Nanobody substitutions at a YCII-related protein interface

The target is the YCII-related domain-containing protein from Dyadobacter sp. UC 10.

Target sequence: MSMKKYLVLYKAPVGANKQMEGATAEQQVEGMKAWMDWAQKCGGRLVDMGQPLANGLSLSSTGSSSAHSQIAGFSILQVADMHEAESLMQGHPHLAWNAECRIELHETQPVPGM

Starting nanobody, numbered sequentially rather than by an antibody scheme: QVQLQESGGGLVQPGGSLRLSCIASGRTSSIGATGWFRQVPGKERTFVSGIDWDDGKTYYVNSVKGRFTISRDRAKNTVYLQMNSLKPEDTAVYYCAAFDKRTGLLYWGQGTQVTVSS

All structures and binding outcomes here are computer predictions, judged by a model's score for the interface, not measurements.

The first design carries p.Ala98Arg/p.Tyr107Phe, both in CDR3, and is predicted to bind worse than the starting nanobody, which remains the baseline. Ala98 grazes target Met32, whereas the long, charged arginine finds no stable partner. Phe107 rests against target Pro52 as the tyrosine does. Arginine is the likelier culprit, though this pairing alone cannot establish that.

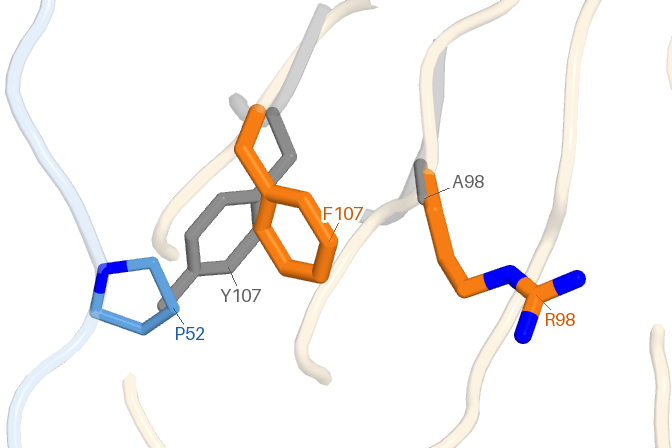
Close-up of p.Ala98Arg/p.Tyr107Phe with target Pro52, showing old side chains in gray, new ones in orange and target residues in blue. Each close-up shows one of several predicted models, with close polar atoms joined by dashes; some don't hold up in repeat predictions, and the text doesn't count them.

With p.Lys101Tyr in CDR3, predicted binding is greatly reduced. Lys101 lies against target Met20 and Gln28, and its backbone hydrogen-bonds to target Trp97. Tyrosine keeps the Met20 contact and the bond but loses Gln28. A slender, flexible chain may suit this space better than a rigid ring.

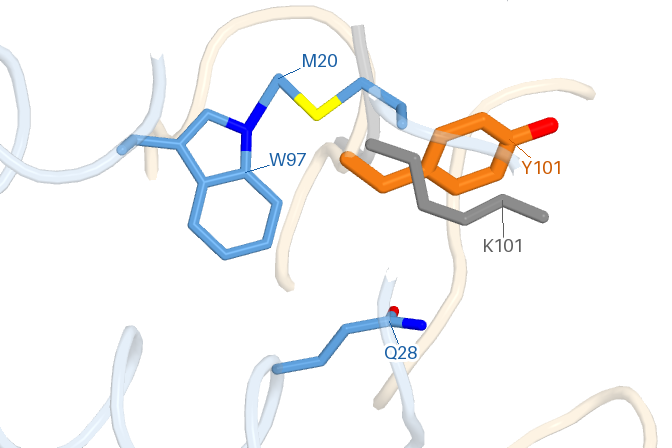
The p.Lys101Tyr substitution with target Met20, Gln28 and Trp97.

The CDR1 substitution p.Ala33Trp makes the nanobody far less likely to bind, by the model. Ala33 sits against target Gln28 and forms a backbone hydrogen bond to it. With tryptophan, the model cannot place the binder reliably, so there are no new contacts to interpret. The large indole probably does not fit so close to the target helix.

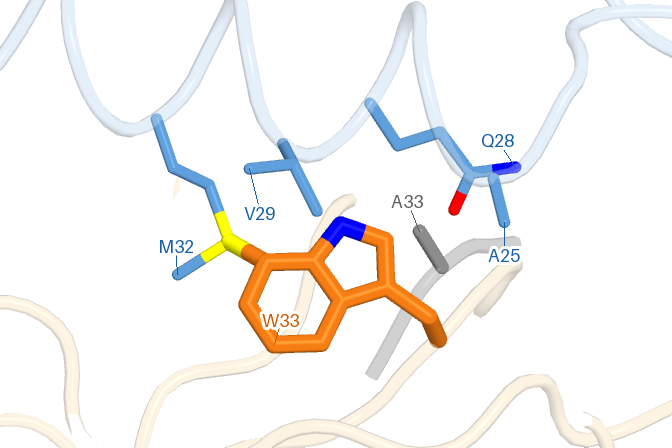
Position 33 in p.Ala33Trp, with target Ala25, Gln28, Val29 and Met32.

Next comes p.Asp100Pro in CDR3, which is far inferior by the score. Asp100 only brushes target Trp97, yet proline leaves the binding arrangement uncertain. Proline restricts the backbone and removes its amide hydrogen, so it may distort the loop that positions the neighboring binder residues Phe99 and Lys101.

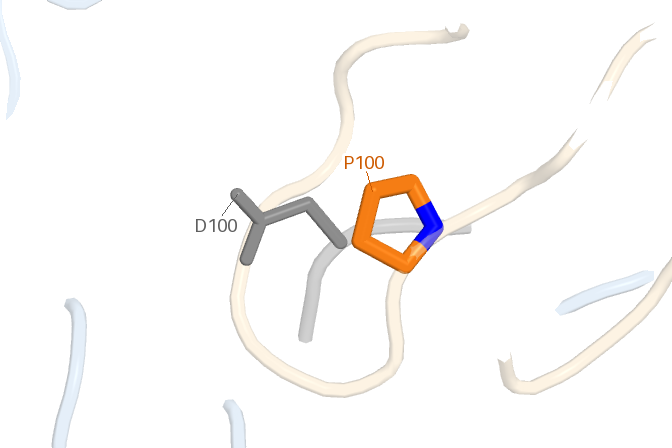
The p.Asp100Pro site, with no target residue near enough to draw.

In CDR2, p.Tyr59Asp is predicted to bind worse. Tyr59 covers target Ala25, Glu26 and Val29 and hydrogen-bonds to the Glu26 backbone. Aspartate trades these for a salt bridge to target Lys33. Other contacts shift too, with binder Lys101 losing target Met20 and Gln28. The charge pair apparently does not repay the lost nonpolar coverage.

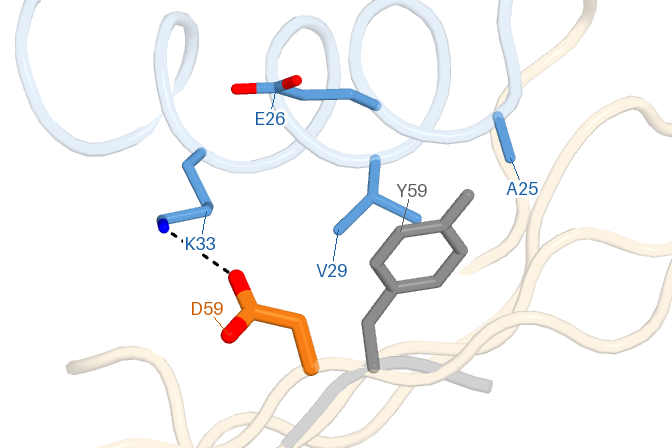
The p.Tyr59Asp substitution with target Ala25, Glu26, Val29 and Lys33.

Predicted binding is reduced by p.Leu106Pro in CDR3. Leu106 spans target Met32 and Trp35, both hydrophobic helix residues, while proline reaches only Trp35. Binder Tyr59 also loses target Val29, and binder Lys101 loses target Met20. Shorter reach and a constrained backbone could both contribute.

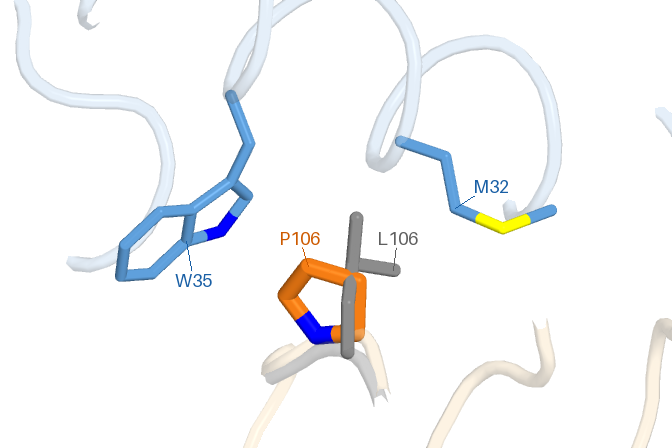
The p.Leu106Pro substitution beside target Met32 and Trp35.

The design with p.Tyr59Phe is more likely to bind, by the model, and becomes the baseline. Removing the hydroxyl gives up the hydrogen bond to the backbone of target Glu26, but the ring still covers target Ala25, Glu26 and Val29. Nearby, binder Lys57 gains a salt bridge to Glu26. Nonpolar coverage seems to matter more at position 59 than the hydrogen bond.

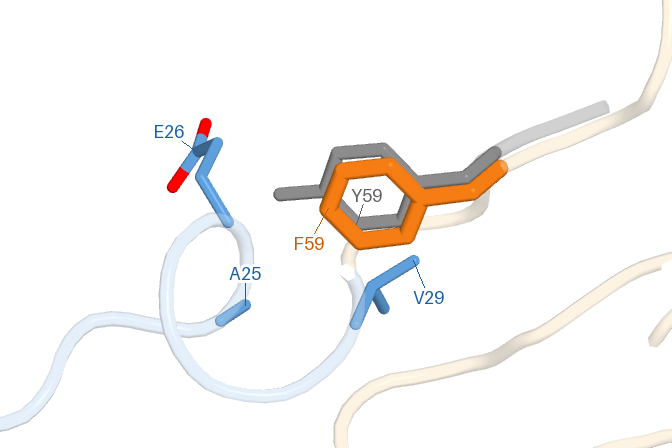
The p.Tyr59Phe substitution with target Ala25, Glu26 and Val29.

On this new baseline, p.Gly32Arg in CDR1 is predicted to bind much worse. Gly32 hardly meets target Gln28, whereas arginine leans against it and makes a backbone hydrogen bond. Binder Lys57 loses some contact with target Glu26, but the contacts do not explain so large a decline. The loop may need glycine's conformational freedom.

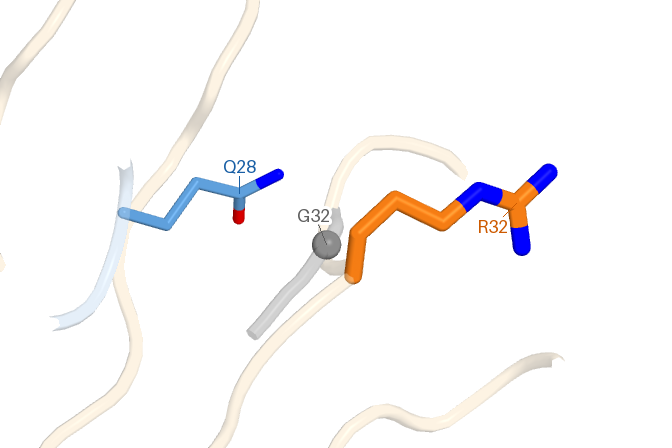
The p.Gly32Arg substitution next to target Gln28.

With p.Thr103Ser in CDR3, predicted binding is essentially unchanged, and the baseline keeps threonine. Serine lacks threonine's methyl group and loses contact with target Ala12 and Ala72, while the backbone hydrogen bond to target His94 survives. Those side-chain contacts therefore appear dispensable.

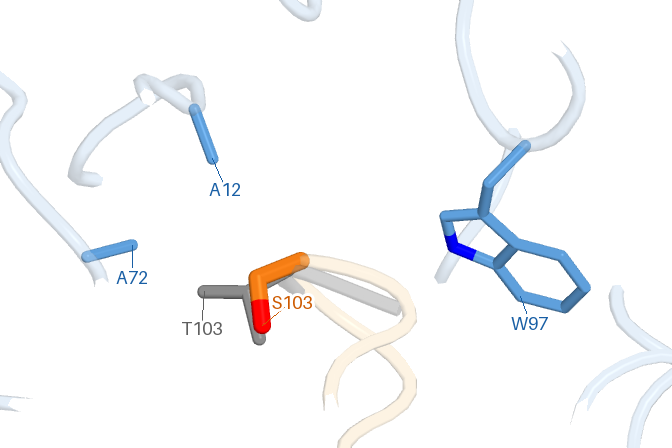
Position 103 in p.Thr103Ser, with target Ala12, Ala72 and Trp97.

The CDR1 substitution p.Gly35Asn is far inferior by the score. Gly35 makes only glancing contact with target Met32, and with asparagine the model finds no convincing arrangement of the complex. The amide side chain may be too bulky for the gap beside this methionine.

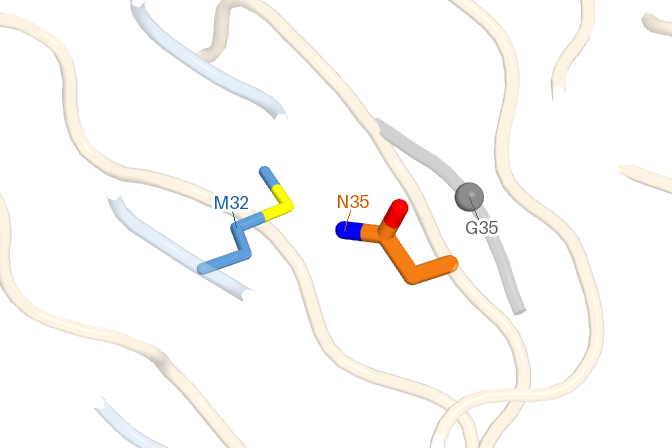
The p.Gly35Asn substitution near target Met32.

Combining p.Gly35Ser/p.Phe59Leu improves predicted binding, and both substitutions enter the baseline. Serine, smaller than asparagine, makes fuller contact with target Met32 than glycine does, plausibly filling a small gap. Leucine covers target Ala25, Glu26 and Val29 as phenylalanine does, so that patch can be covered without a ring. Binder Gln1 also gains contact with target Ala54. Neither substitution can be given the credit alone.

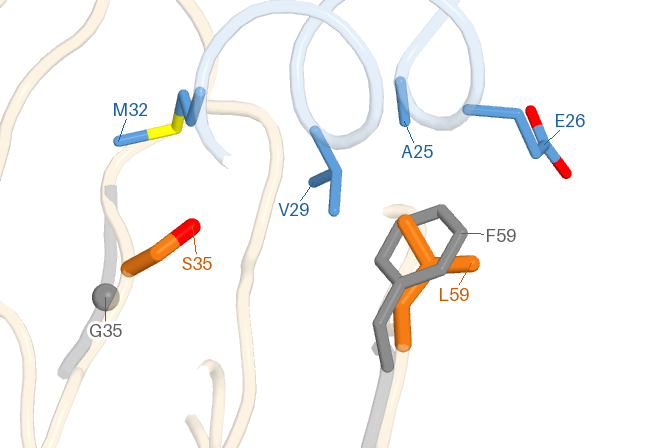
The p.Gly35Ser/p.Phe59Leu pair with target Ala25, Glu26, Val29 and Met32.

The design carrying p.Asp52Gln/p.Ala97Trp is much less likely to bind, by the model. In the baseline, CDR2 residue Asp52 touches target Ala25 and hydrogen-bonds to target Gln28, but glutamine only skims them. In CDR3, tryptophan replaces alanine's faint contact with target Met32 by reaching target Trp35, Met36 and Met49, while binder Ser35 loses Met32. The lost bond, displacement by the bulky ring, or both could be responsible.

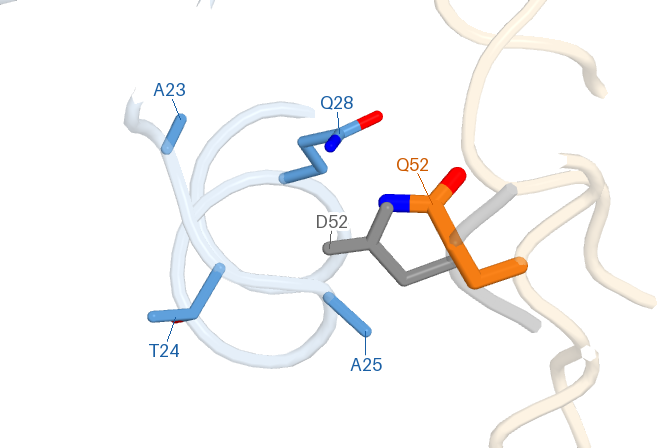
The p.Asp52Gln substitution with target Ala23, Thr24, Ala25 and Gln28.

Within CDR3, p.Phe99Leu/p.Leu106Glu greatly reduces predicted binding. Phe99 lies among target Gln28, Gly31, Met32 and Trp97, and the smaller leucine loses Gly31. Glu106 still meets target Met32 and Trp35 and adds a hydrogen bond to the Met32 backbone, but it brings a carboxylate into hydrophobic surroundings. Shedding water from that charge could be costly, although the two effects are not separated.

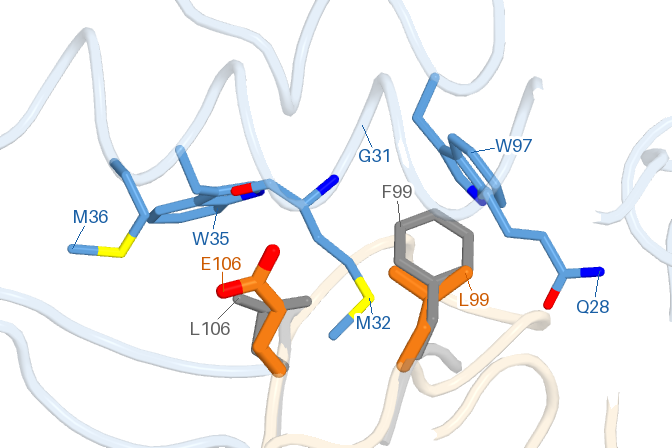
The p.Phe99Leu/p.Leu106Glu pair with target Gln28, Gly31, Met32, Trp35, Met36 and Trp97.

With p.Gly104Phe in CDR3, the nanobody is predicted to bind far worse. Gly104 forms a backbone hydrogen bond to target Trp35. Phenylalanine loses it and instead meets a broad patch that includes target Ala12, Ala16, Met20, His94 and Trp97, while binder Phe99 loses target Gly31. Making room for a side chain probably shifts the loop, at a cost the added contacts do not offset.

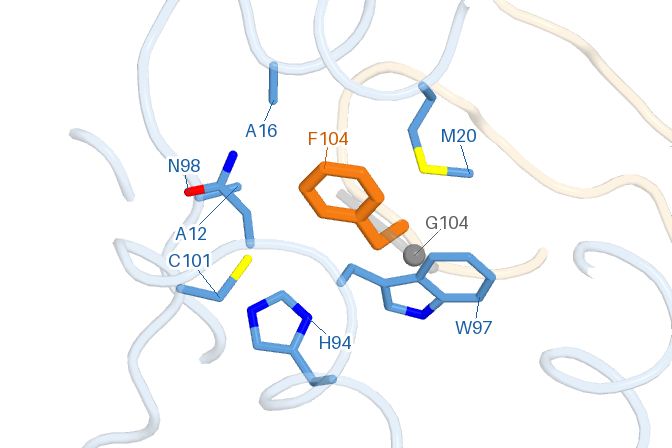
The p.Gly104Phe substitution among target residues including Ala12, Ala16, Met20, His94 and Trp97.

The pair p.Ala33Ser/p.Asp52Asn is far inferior to the baseline by the score. Ser33 keeps alanine's interactions with target Gln28 and adds a hydrogen bond. Asn52, though similar to aspartate in shape, loses its bond to Gln28 and only grazes target Ala25. Both amide replacements at position 52 lose this bond, suggesting that the carboxylate matters, but neither is tested alone.

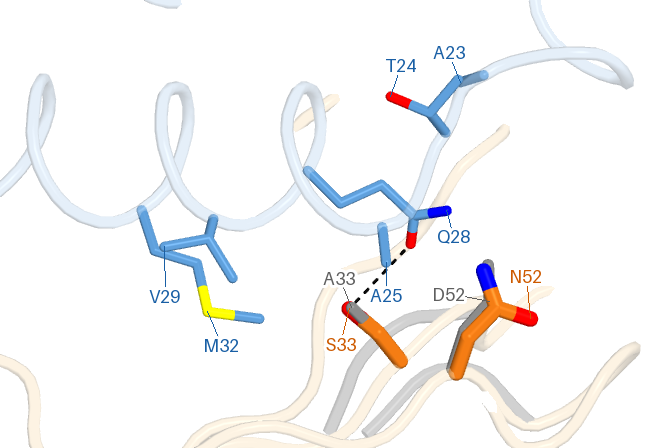
The p.Ala33Ser/p.Asp52Asn pair with target residues including Ala25, Gln28, Val29 and Met32.

Predicted binding falls with p.Leu59Phe/p.Leu106Ile. Phe59 still covers target Ala25, Glu26 and Val29, and Ile106 still meets target Met32 and Trp35. The losses lie elsewhere and include the bond from binder Asp52 to target Gln28 and the contact of binder Ser30 with target Met20. Side-chain shape may subtly alter how the nanobody sits, but the decline cannot be assigned to either position.

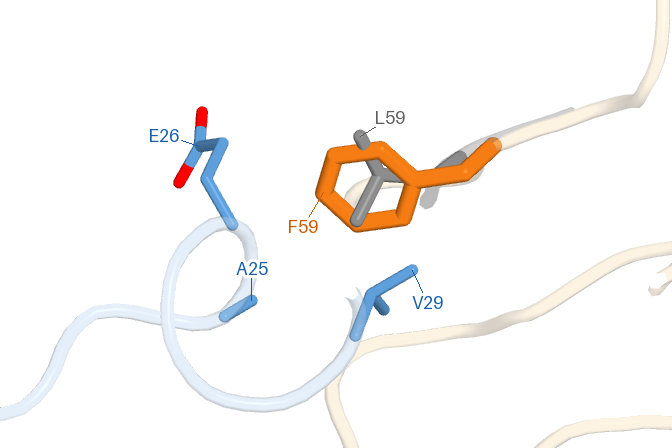
The p.Leu59Phe substitution with target Ala25, Glu26 and Val29.

On its own, p.Tyr107Phe leaves predicted binding about the same, and tyrosine is retained. Either ring rests on target Pro52, so the hydroxyl seems unnecessary. Although the baseline has since changed, this supports the inference that Arg98 causes the decline in the first design.

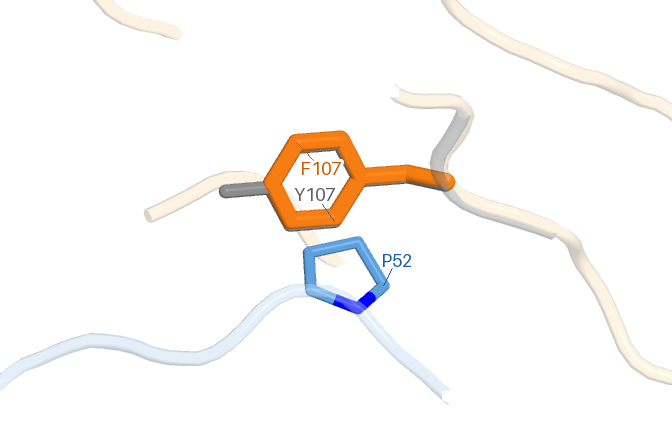
The p.Tyr107Phe substitution against target Pro52.

The design with p.Leu59Met/p.Gly104Leu is predicted to bind much worse. Methionine preserves the contacts with target Ala25, Glu26 and Val29. Leu104 meets target Ala16, Met20 and Trp97, and its backbone bonds to Trp97 instead of target Trp35. Binder Asp52 also loses its bond to target Gln28. The resemblance to p.Gly104Phe points toward position 104, though a contribution from methionine cannot be excluded.

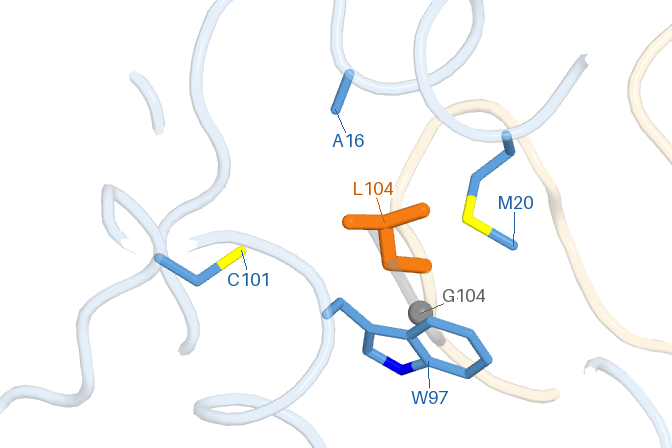
The p.Gly104Leu substitution with target Ala16, Met20, Trp97 and Cys101.

The best design overall carries p.Gly35Ser/p.Tyr59Leu relative to the starting nanobody. It is predicted to bind far better than the start, and its interface is modelled with confidence.

Final sequence: QVQLQESGGGLVQPGGSLRLSCIASGRTSSIGATSWFRQVPGKERTFVSGIDWDDGKTLYVNSVKGRFTISRDRAKNTVYLQMNSLKPEDTAVYYCAAFDKRTGLLYWGQGTQVTVSS

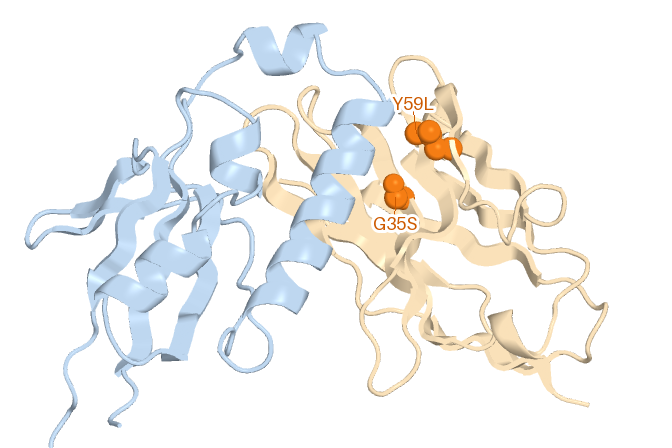
The whole final complex, with the target in pale blue, the binder in pale orange and side chains that differ from the start as orange spheres.

Against this target, the predictions favor close nonpolar coverage of the helical face running from Ala25 to Met36. Binder position 59 does best with a hydrophobic side chain, leucine in the best design, over target Ala25, Glu26 and Val29. Target Met32 is surrounded by binder Ser35, Phe37, Phe99 and Leu106. Binder Leu105 covers target Tyr10, Trp35, Pro52 and Ala72, and the framework residues Phe47 and Trp108 extend the contact along the helix, although these three positions and Phe37 are untested.

The favored polar arrangement has binder Ala33 and Asp52 bonding to target Gln28, binder Lys57 pairing with target Glu26, and the backbone of binder residues 101, 103 and 104 bonding to target Trp97, His94 and Trp35, respectively. The predictions favor keeping lysine at binder position 101, glycine at 32 and 104, and small residues at 33 and 35, while tolerating serine at 103 and phenylalanine at 107. They disfavor bulk at those small sites, proline at 100 or 106, and aspartate at 59. With less certainty, they also disfavor charge at 98 or 106, a large ring at 97, and amides at 52. Added contacts are not favored when they come at the expense of the existing fit.